# Editing a nanobody against a YqcC-like protein

Our target was a YqcC-like domain-containing protein from Pseudoalteromonas. Its binding site combined a largely hydrophobic helical surface with the loops on either side.

Here is the target: MSYSITQLLTQLQGELANAGLWQDKPVAEHLLQSSQPFCVDTLRFEQWLQFVFIPIMRALIHARHPLPSAIALTPMAEVYWSGRYAQLHTVLKRIDITLGGGE

And here is the starting nanobody: EVQLVESGGRLVRTGGSLRLSCAASGLTNAFYVYSWFRQAPGKEREVVADIYSGLGSTWHADFVKGRFTISRDNAKNTVYLQMNSLKPEDTAVYYCARLDARGSDIFWHWGQGTQVTVSS

Predicted complex (target, then binder):
């Protein structure tokens, strides 16, 4: 079954919520201003997905702008969620494949 | 008010190099991407390269891949386009642009453009 990137972002949000990783409280704005990939110095991986990745991807789709490629979400999930959240690993792998990034 | 000012466009020879700069000021909103666009005479504006907020990655159009590199100096609020191995087909007005958010609204800010001319 083939999914659009829009459908995959919706799935990602739902799986973050199902896993208890989607938070209602916003993060401090300065934490979003990291110059490091994935904001690894300021955010947990699930916070980066919720407050950086999903919003940016949705904005780019709305603006009909080219999407980033080769983000490599799968390795990040392996590092931070090893042995946990199987459905999240699956969704992130599908996103990587759809954006032209590999395993 | 966000203002984007491009500089560095000039006449260069085929095979030459050039670095464009985009100085940003009035930065009161969150942003999603800084982009370089170009528009050659009689053609539609096309995206050349992107640098994304918080992703740690960039994107380059296939027609410039390996030759052009976008980068950002956060401390100076400046975005660059390093252009190598220039070809006559690269002749265009180059625009810096930024995709911003305000609440649920998203919108583009555009610079005035800088002319790049590549001679044979």
């Amino acid at each position: 079954m083939s999914y659009s990137i829009t459908q995959l972002l919706t799935q990602l949000q739902g799986e973050l919520a199902n896993a208890g990783l989607w938070q209602d409280k916003p993060v401090a704005e300065h934490l979003l201003q990291s110059s490091q990939p994935f904001c690894v110095d300021t955010l947990r991986f699930e916070q980066w997905l919720q407050f950086v990745f999903i919003p940016i991807m949705r904005a780019l789709i709305h603006a009909r702008h080219p999407l980033p490629s080769a983000i490599a979400l799968t390795p990040m999930a392996e590092v931070y969620w090893s042995g946990r959240y199987a459905q999240l690993h699956t969704v992130l792998k599908r996103i990587d494949i759809t954006l032209g990034g590999g395993e | 008010e966000v203002q984007l000012v491009e500089s560095g466009g000039r006449l260069v020879r085929t095979g030459g190099s050039l670095r464009l700069s985009c100085a940003a000021s009035g930065l009161t909103n969150a942003f999603y991407v800084y982009s370089w666009f170009r528009q050659a005479p009689g053609k539609e504006r096309e995206v050349v390269a992107d640098i994304y907020s918080g992703l740690g990655s960039t994107w380059h159009a296939d027609f410039v891949k390996g030759r052009f590199t976008i980068s950002r100096d956060n401390a100076k609020n400046t975005v660059y386009l390093q252009m190598n191995s220039l070809k006559p087909e690269d002749t265009a007005v180059y625009y810096c642009a930024r995709l911003d958010a305000r609440g649920s609204d998203i919108f583009w800010h555009w610079g005035q453009g800088t002319q790049v001319t590549v001679s044979s």

Residues are numbered sequentially along each chain, without an antibody numbering scheme. Every structure and outcome was computed rather than measured, with each edit judged from its predicted interface.

At the start, the binder's CDR1 loop lay against the target helix carrying Pro55, Ile56 and Leu60. CDR2 reached target Trp48 and Pro68, while framework, CDR2 and CDR3 residues gathered around target His65. This design was the current lead as we began.

## 1. L55F + S104G

The first design, L55F + S104G, was predicted to bind more weakly. In CDR2, the larger Phe55 kept leucine's contacts with target Trp48, Phe53 and Pro68 but traded Ile56 for Ile71. Position 104 in CDR3 made no lasting contact as serine or glycine. The binder also shifted, and its Gly54 lost a backbone hydrogen bond to target Trp48. Either the ring's bulk or a more flexible CDR3 could have been responsible.

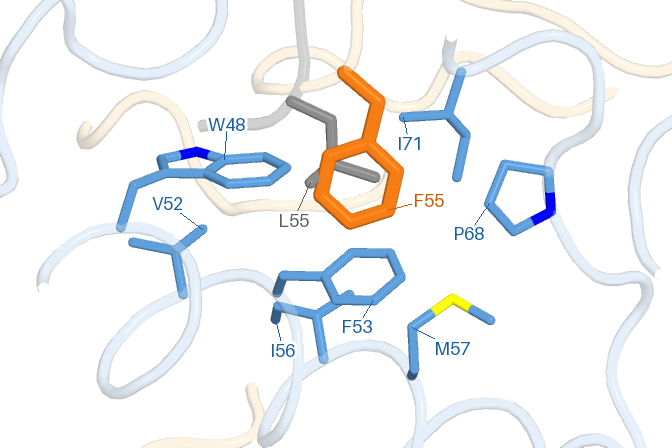
L55F is shown near target Trp48, Phe53, Ile56 and Ile71, with the old side chain gray, the new one orange and target residues blue. Dashes in these pictures mark polar contacts in a single prediction; the text follows the consensus of the predictions, so the two can differ.

## 2. Y52F + G54A

Predicted affinity decreased with Y52F + G54A, both in CDR2. Phe52 lacked the hydroxyl but still met target Leu60 and Pro68. Ala54 kept the backbone hydrogen bond to target Trp48 and added one to Phe38, while binder Ser35 lost its bond to target His65. These mixed changes offered no clear explanation.

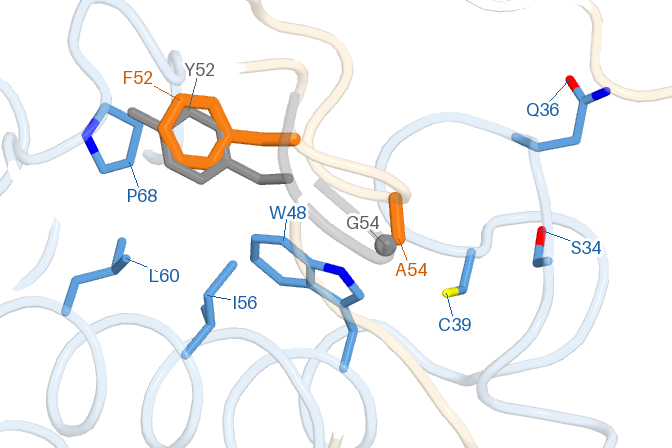
Y52F + G54A appears with target Trp48, Leu60 and Pro68.

## 3. Y32W + L99Y

Y32W + L99Y was computed to be strongly unfavorable. In CDR1, Trp32 held on to target Pro55 and Ile56 but lost Ala59. That alanine now met Tyr99 of CDR3, where leucine had only grazed the helix. Perhaps the enlarged side chains fitted poorly together, though neither was tested alone.

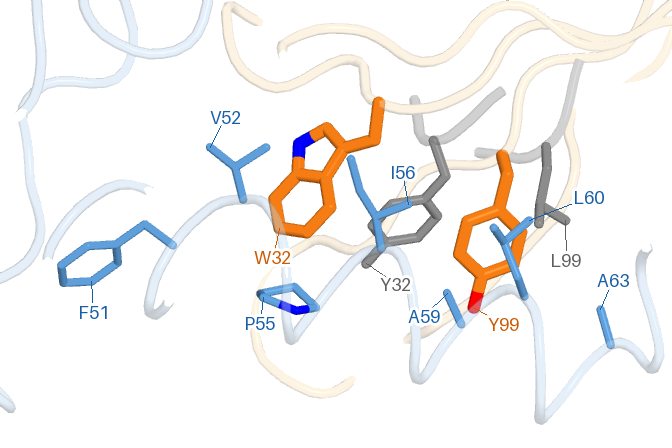
Y32W + L99Y is drawn beside target Pro55, Ile56 and Ala59.

## 4. F31L

F31L, in CDR1, was predicted to stabilize the complex. Phe31 had found no consistent partner, whereas Leu31 settled against target Leu32, Val52 and Pro55. Binder Asn29 and Ala30 gained backbone hydrogen bonds to target Gln33, although binder Tyr32 let go of target Ile56 and Ala59. The smaller, branched side chain probably fitted a hydrophobic patch that the flat ring could not use. This design became the current lead.

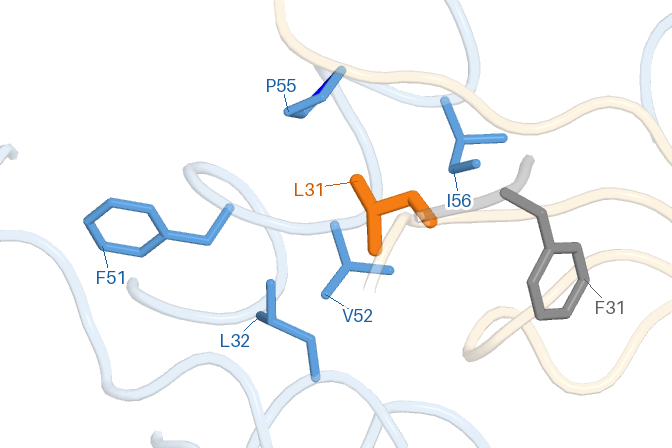
F31L is shown with target Leu32, Val52 and Pro55.

## 5. Y52L

With Y52L added to the current lead, predicted affinity decreased sharply. Binder Tyr52 had rested against target Leu60 and Pro68 and hydrogen-bonded to the backbone of Pro66. Leucine retained only Pro68, suggesting that it lacked the reach to span this surface.

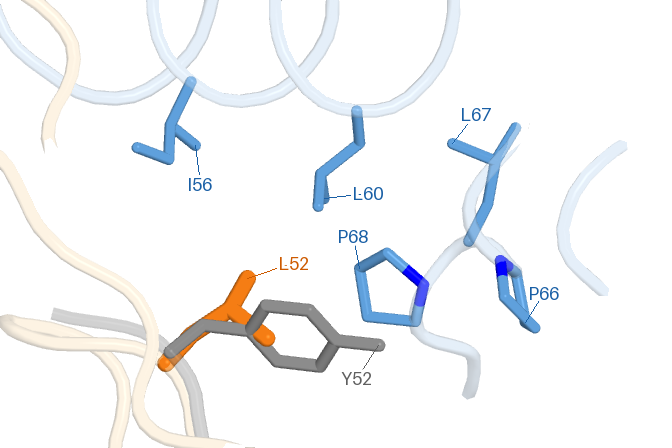
Y52L appears beside target Leu60, Pro66 and Pro68.

## 6. I106V

I106V, in CDR3, left predicted affinity essentially unchanged. Valine, smaller by a methyl group, kept target Ala59 and His62 but lost Ala63, so that contact seemed dispensable. The current lead kept its isoleucine.

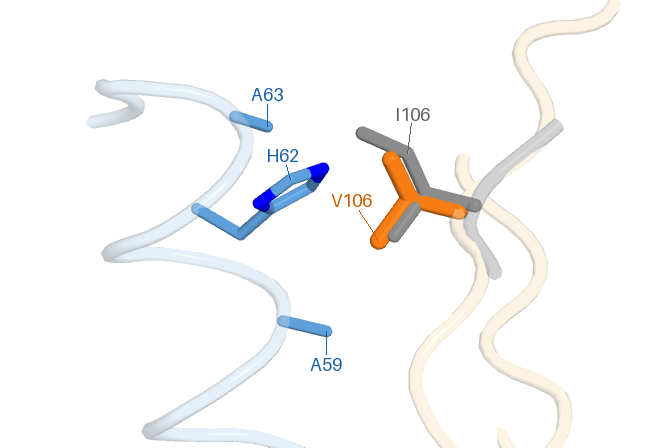
I106V is drawn with target Ala59, His62 and Ala63.

## 7. G54S

G54S was computed to be about neutral. Serine preserved glycine's backbone hydrogen bonds to target Phe38 and Trp48 and added a bond to the backbone of target Ser34. That new bond may only have repaid the cost of taking the hydroxyl out of water. The edit was not carried forward.

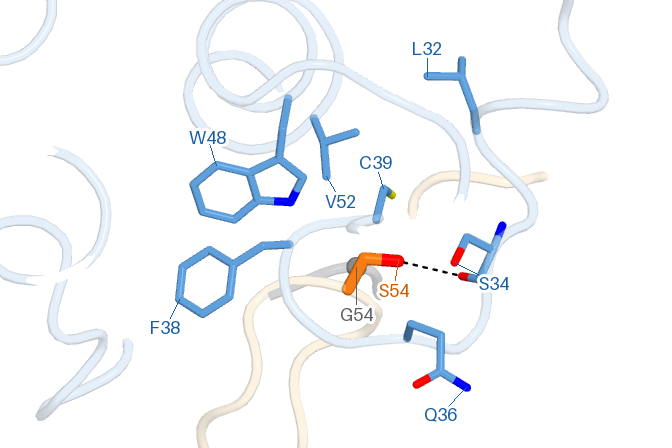
G54S is shown among target Ser34, Phe38 and Trp48.

## 8. L31M + G54I

The design carrying L31M + G54I was predicted to bind far more weakly. Met31 kept target Val52 and Pro55 but exchanged Leu32 for Ile56, and neighboring CDR1 residues lost contacts with target Glu29 and Gln33. Ile54 touched target Cys39 but lacked the hydrogen bond to Trp48. A beta-branched residue may have strained a loop that accepted glycine or serine, although the methionine could also have contributed.

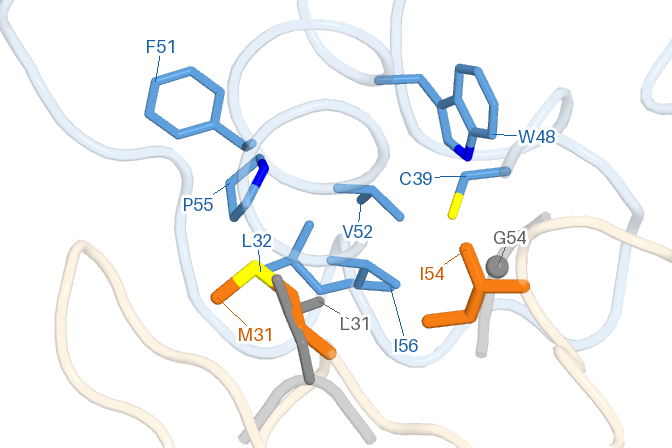
L31M + G54I appears with target Leu32, Cys39, Trp48 and Ile56.

## 9. S57E

S57E, in CDR2, was predicted to destabilize the complex severely. Ser57 had just brushed target Pro68, Ser69 and Ile71. The glutamate design could not be placed reliably, so we had no new contacts to read. A longer, charged side chain was plausibly a poor match for this mostly nonpolar spot.

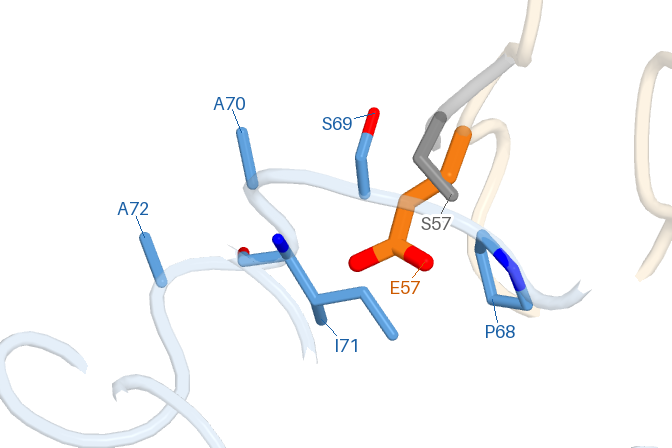
S57E is laid onto the earlier design's pose, near target Pro68, Ser69 and Ile71.

## 10. Y52I

Y52I was computed to be unfavorable. Isoleucine kept target Pro68 and picked up Ile56, but gave up tyrosine's contact with Leu60 and its hydrogen bond to Pro66. Binder Leu55 also lost target Phe53. Being hydrophobic was apparently not enough at position 52.

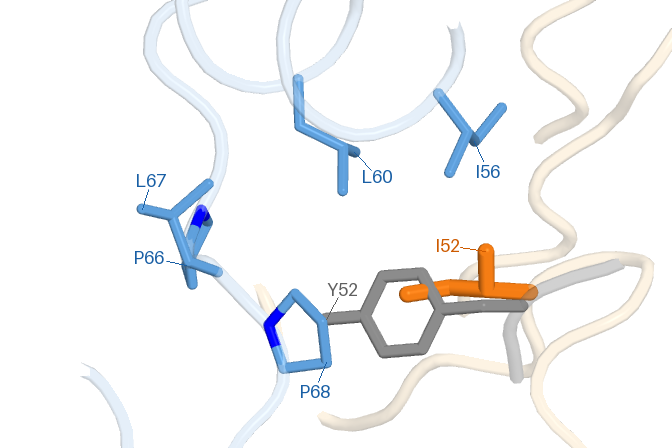
Y52I is drawn beside target Ile56, Leu60, Pro66 and Pro68.

## 11. S57W

Next came S57W, and predicted affinity decreased. Where serine had hardly reached the target, tryptophan lay against its Phe38, Trp48 and Ile71. However, the hydrogen bonds from binder Ala30 to target Gln33 and from binder Tyr52 to target Pro66 disappeared. Making room for the large ring may have cost more than its contacts returned.

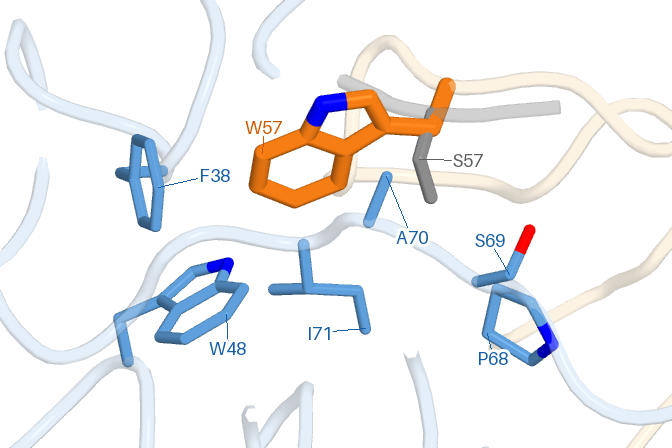
S57W is shown with target Phe38, Trp48 and Ile71.

## 12. Y52M

The Y52M design was predicted to bind much more weakly. Like isoleucine, methionine met target Ile56 and Pro68 while losing Leu60 and the Pro66 hydrogen bond. A flexible chain seemed no substitute for the ring, though the contacts did not explain why it fared worse than isoleucine.

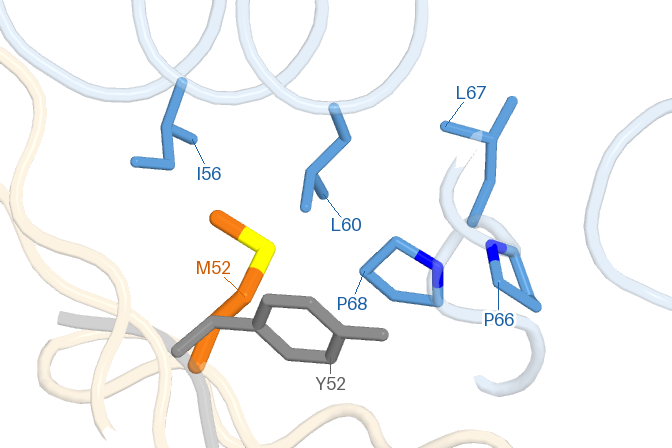
Y52M appears near target Ile56, Leu60 and Pro68.

## 13. D50E + Y52L

Together, D50E + Y52L were predicted to destabilize the complex greatly. In CDR2, Glu50 still hydrogen-bonded to target His65 but lost aspartate's close packing against it. Leu52 touched target Ile56 and Pro68 and again missed Leu60. Since Y52L alone had carried a large penalty, we could not read the effect of the longer acid.

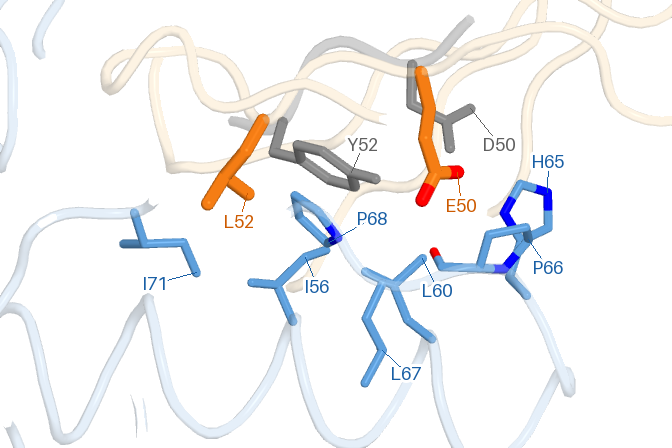
D50E + Y52L is drawn with target Ile56, Leu60, His65 and Pro68.

## 14. N29L + D50L

N29L + D50L was computed to be highly unfavorable. In CDR1, Asn29 had touched target Glu29 and made a backbone hydrogen bond to Gln33, whereas Leu29 made no persistent contact. Leu50, whose side chain cannot hydrogen-bond, left target His65 for Pro66. Losing polar interactions at either position could have explained the result.

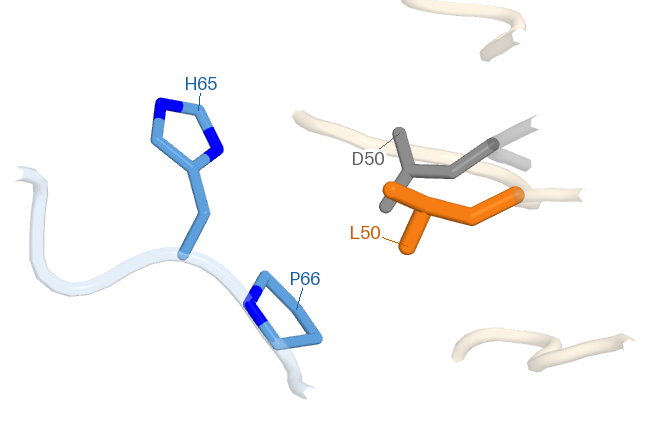
D50L is shown beside target His65 and Pro66.

## 15. L55F + S57A

With L55F + S57A, the design was predicted to bind more tightly. Phe55 kept leucine's contacts with target Trp48, Phe53, Ile56 and Pro68 and added Val52 and Ile71. Ala57 had no regular contact where serine had skimmed the surface, and binder Tyr52 lost its hydrogen bond to target Pro66.

Why did this differ from the first design? Here Phe55 had Leu31 and Ala57 for company, and Ser104 was intact. Any of those differences might have let the ring settle, so neither edit earned sole credit. Both joined the current lead.

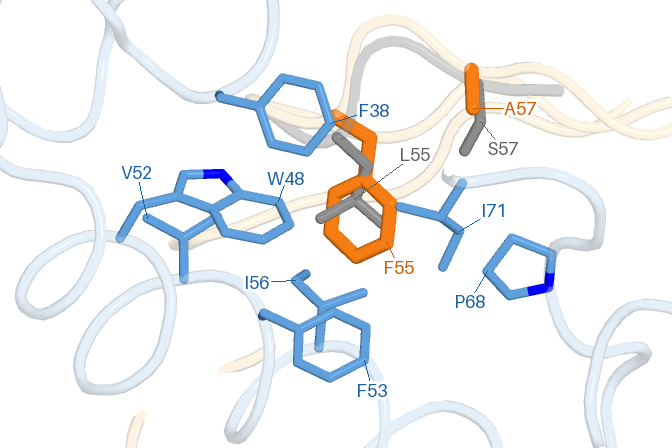
L55F + S57A appears among target Trp48, Val52, Phe53, Ile56, Pro68 and Ile71.

## 16. S53P

Predicted affinity increased with S53P, in CDR2. Serine had only grazed target Val52 and Ile56, and proline sat just as lightly by Gln36 and Pro37. The gains appeared in CDR1: Asn29 reached target Leu32, while Ala30 formed a backbone hydrogen bond with that leucine and met target Val52. Binder Ser35 lost its bond to target His65, and binder Ile106 lost target Ala63. Proline restricts the backbone, so it may have helped indirectly by shaping the loop. This design became the current lead.

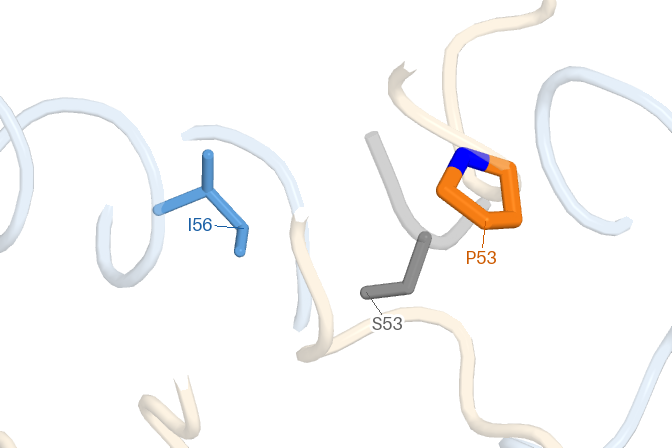
S53P is drawn with target Ile56.

## What this target wants from a binder

The best design overall carried F31L + S53P + L55F + S57A. It was predicted to bind far more tightly than the start, with a confidently modelled interface.

Here is its sequence: EVQLVESGGRLVRTGGSLRLSCAASGLTNALYVYSWFRQAPGKEREVVADIYPGFGATWHADFVKGRFTISRDNAKNTVYLQMNSLKPEDTAVYYCARLDARGSDIFWHWGQGTQVTVSS

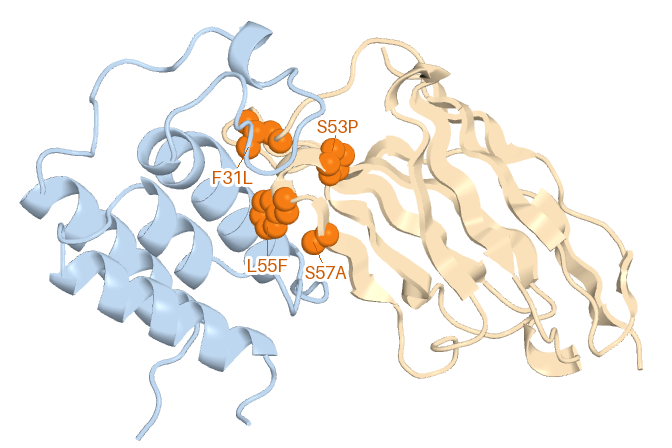
The whole final complex is shown with the target pale blue, the binder pale orange and the side chains that differ from the start as orange spheres.

So what should we take away? The predictions favored a well-fitted hydrophobic center: leucine at binder position 31 against target Val52 and Ile56, tyrosine at 52 across target Leu60 and Pro68, and, alongside Ala57, phenylalanine at 55 among target Trp48, Phe53 and Ile71. Around those rings they favored compact residues, with proline at 53, glycine or serine at 54, and a small, uncharged side chain at 57.

At the edges, the favored design kept binder Asp50 hydrogen-bonded to target His65, with binder Phe37, Val47 and Trp108 packed around that histidine. Target Glu29 formed a hydrogen bond with binder Asn29 and a salt bridge with binder Arg102. Binder position 106 accepted either isoleucine or valine.

The predictions argued against leucine, isoleucine or methionine at binder position 52, and against glutamate or tryptophan at 57. Less certainly, because the edits came in pairs, they also disfavored a bulky residue at 54, larger rings at 32 and 99, and leucine in place of the polar residues at 29 and 50.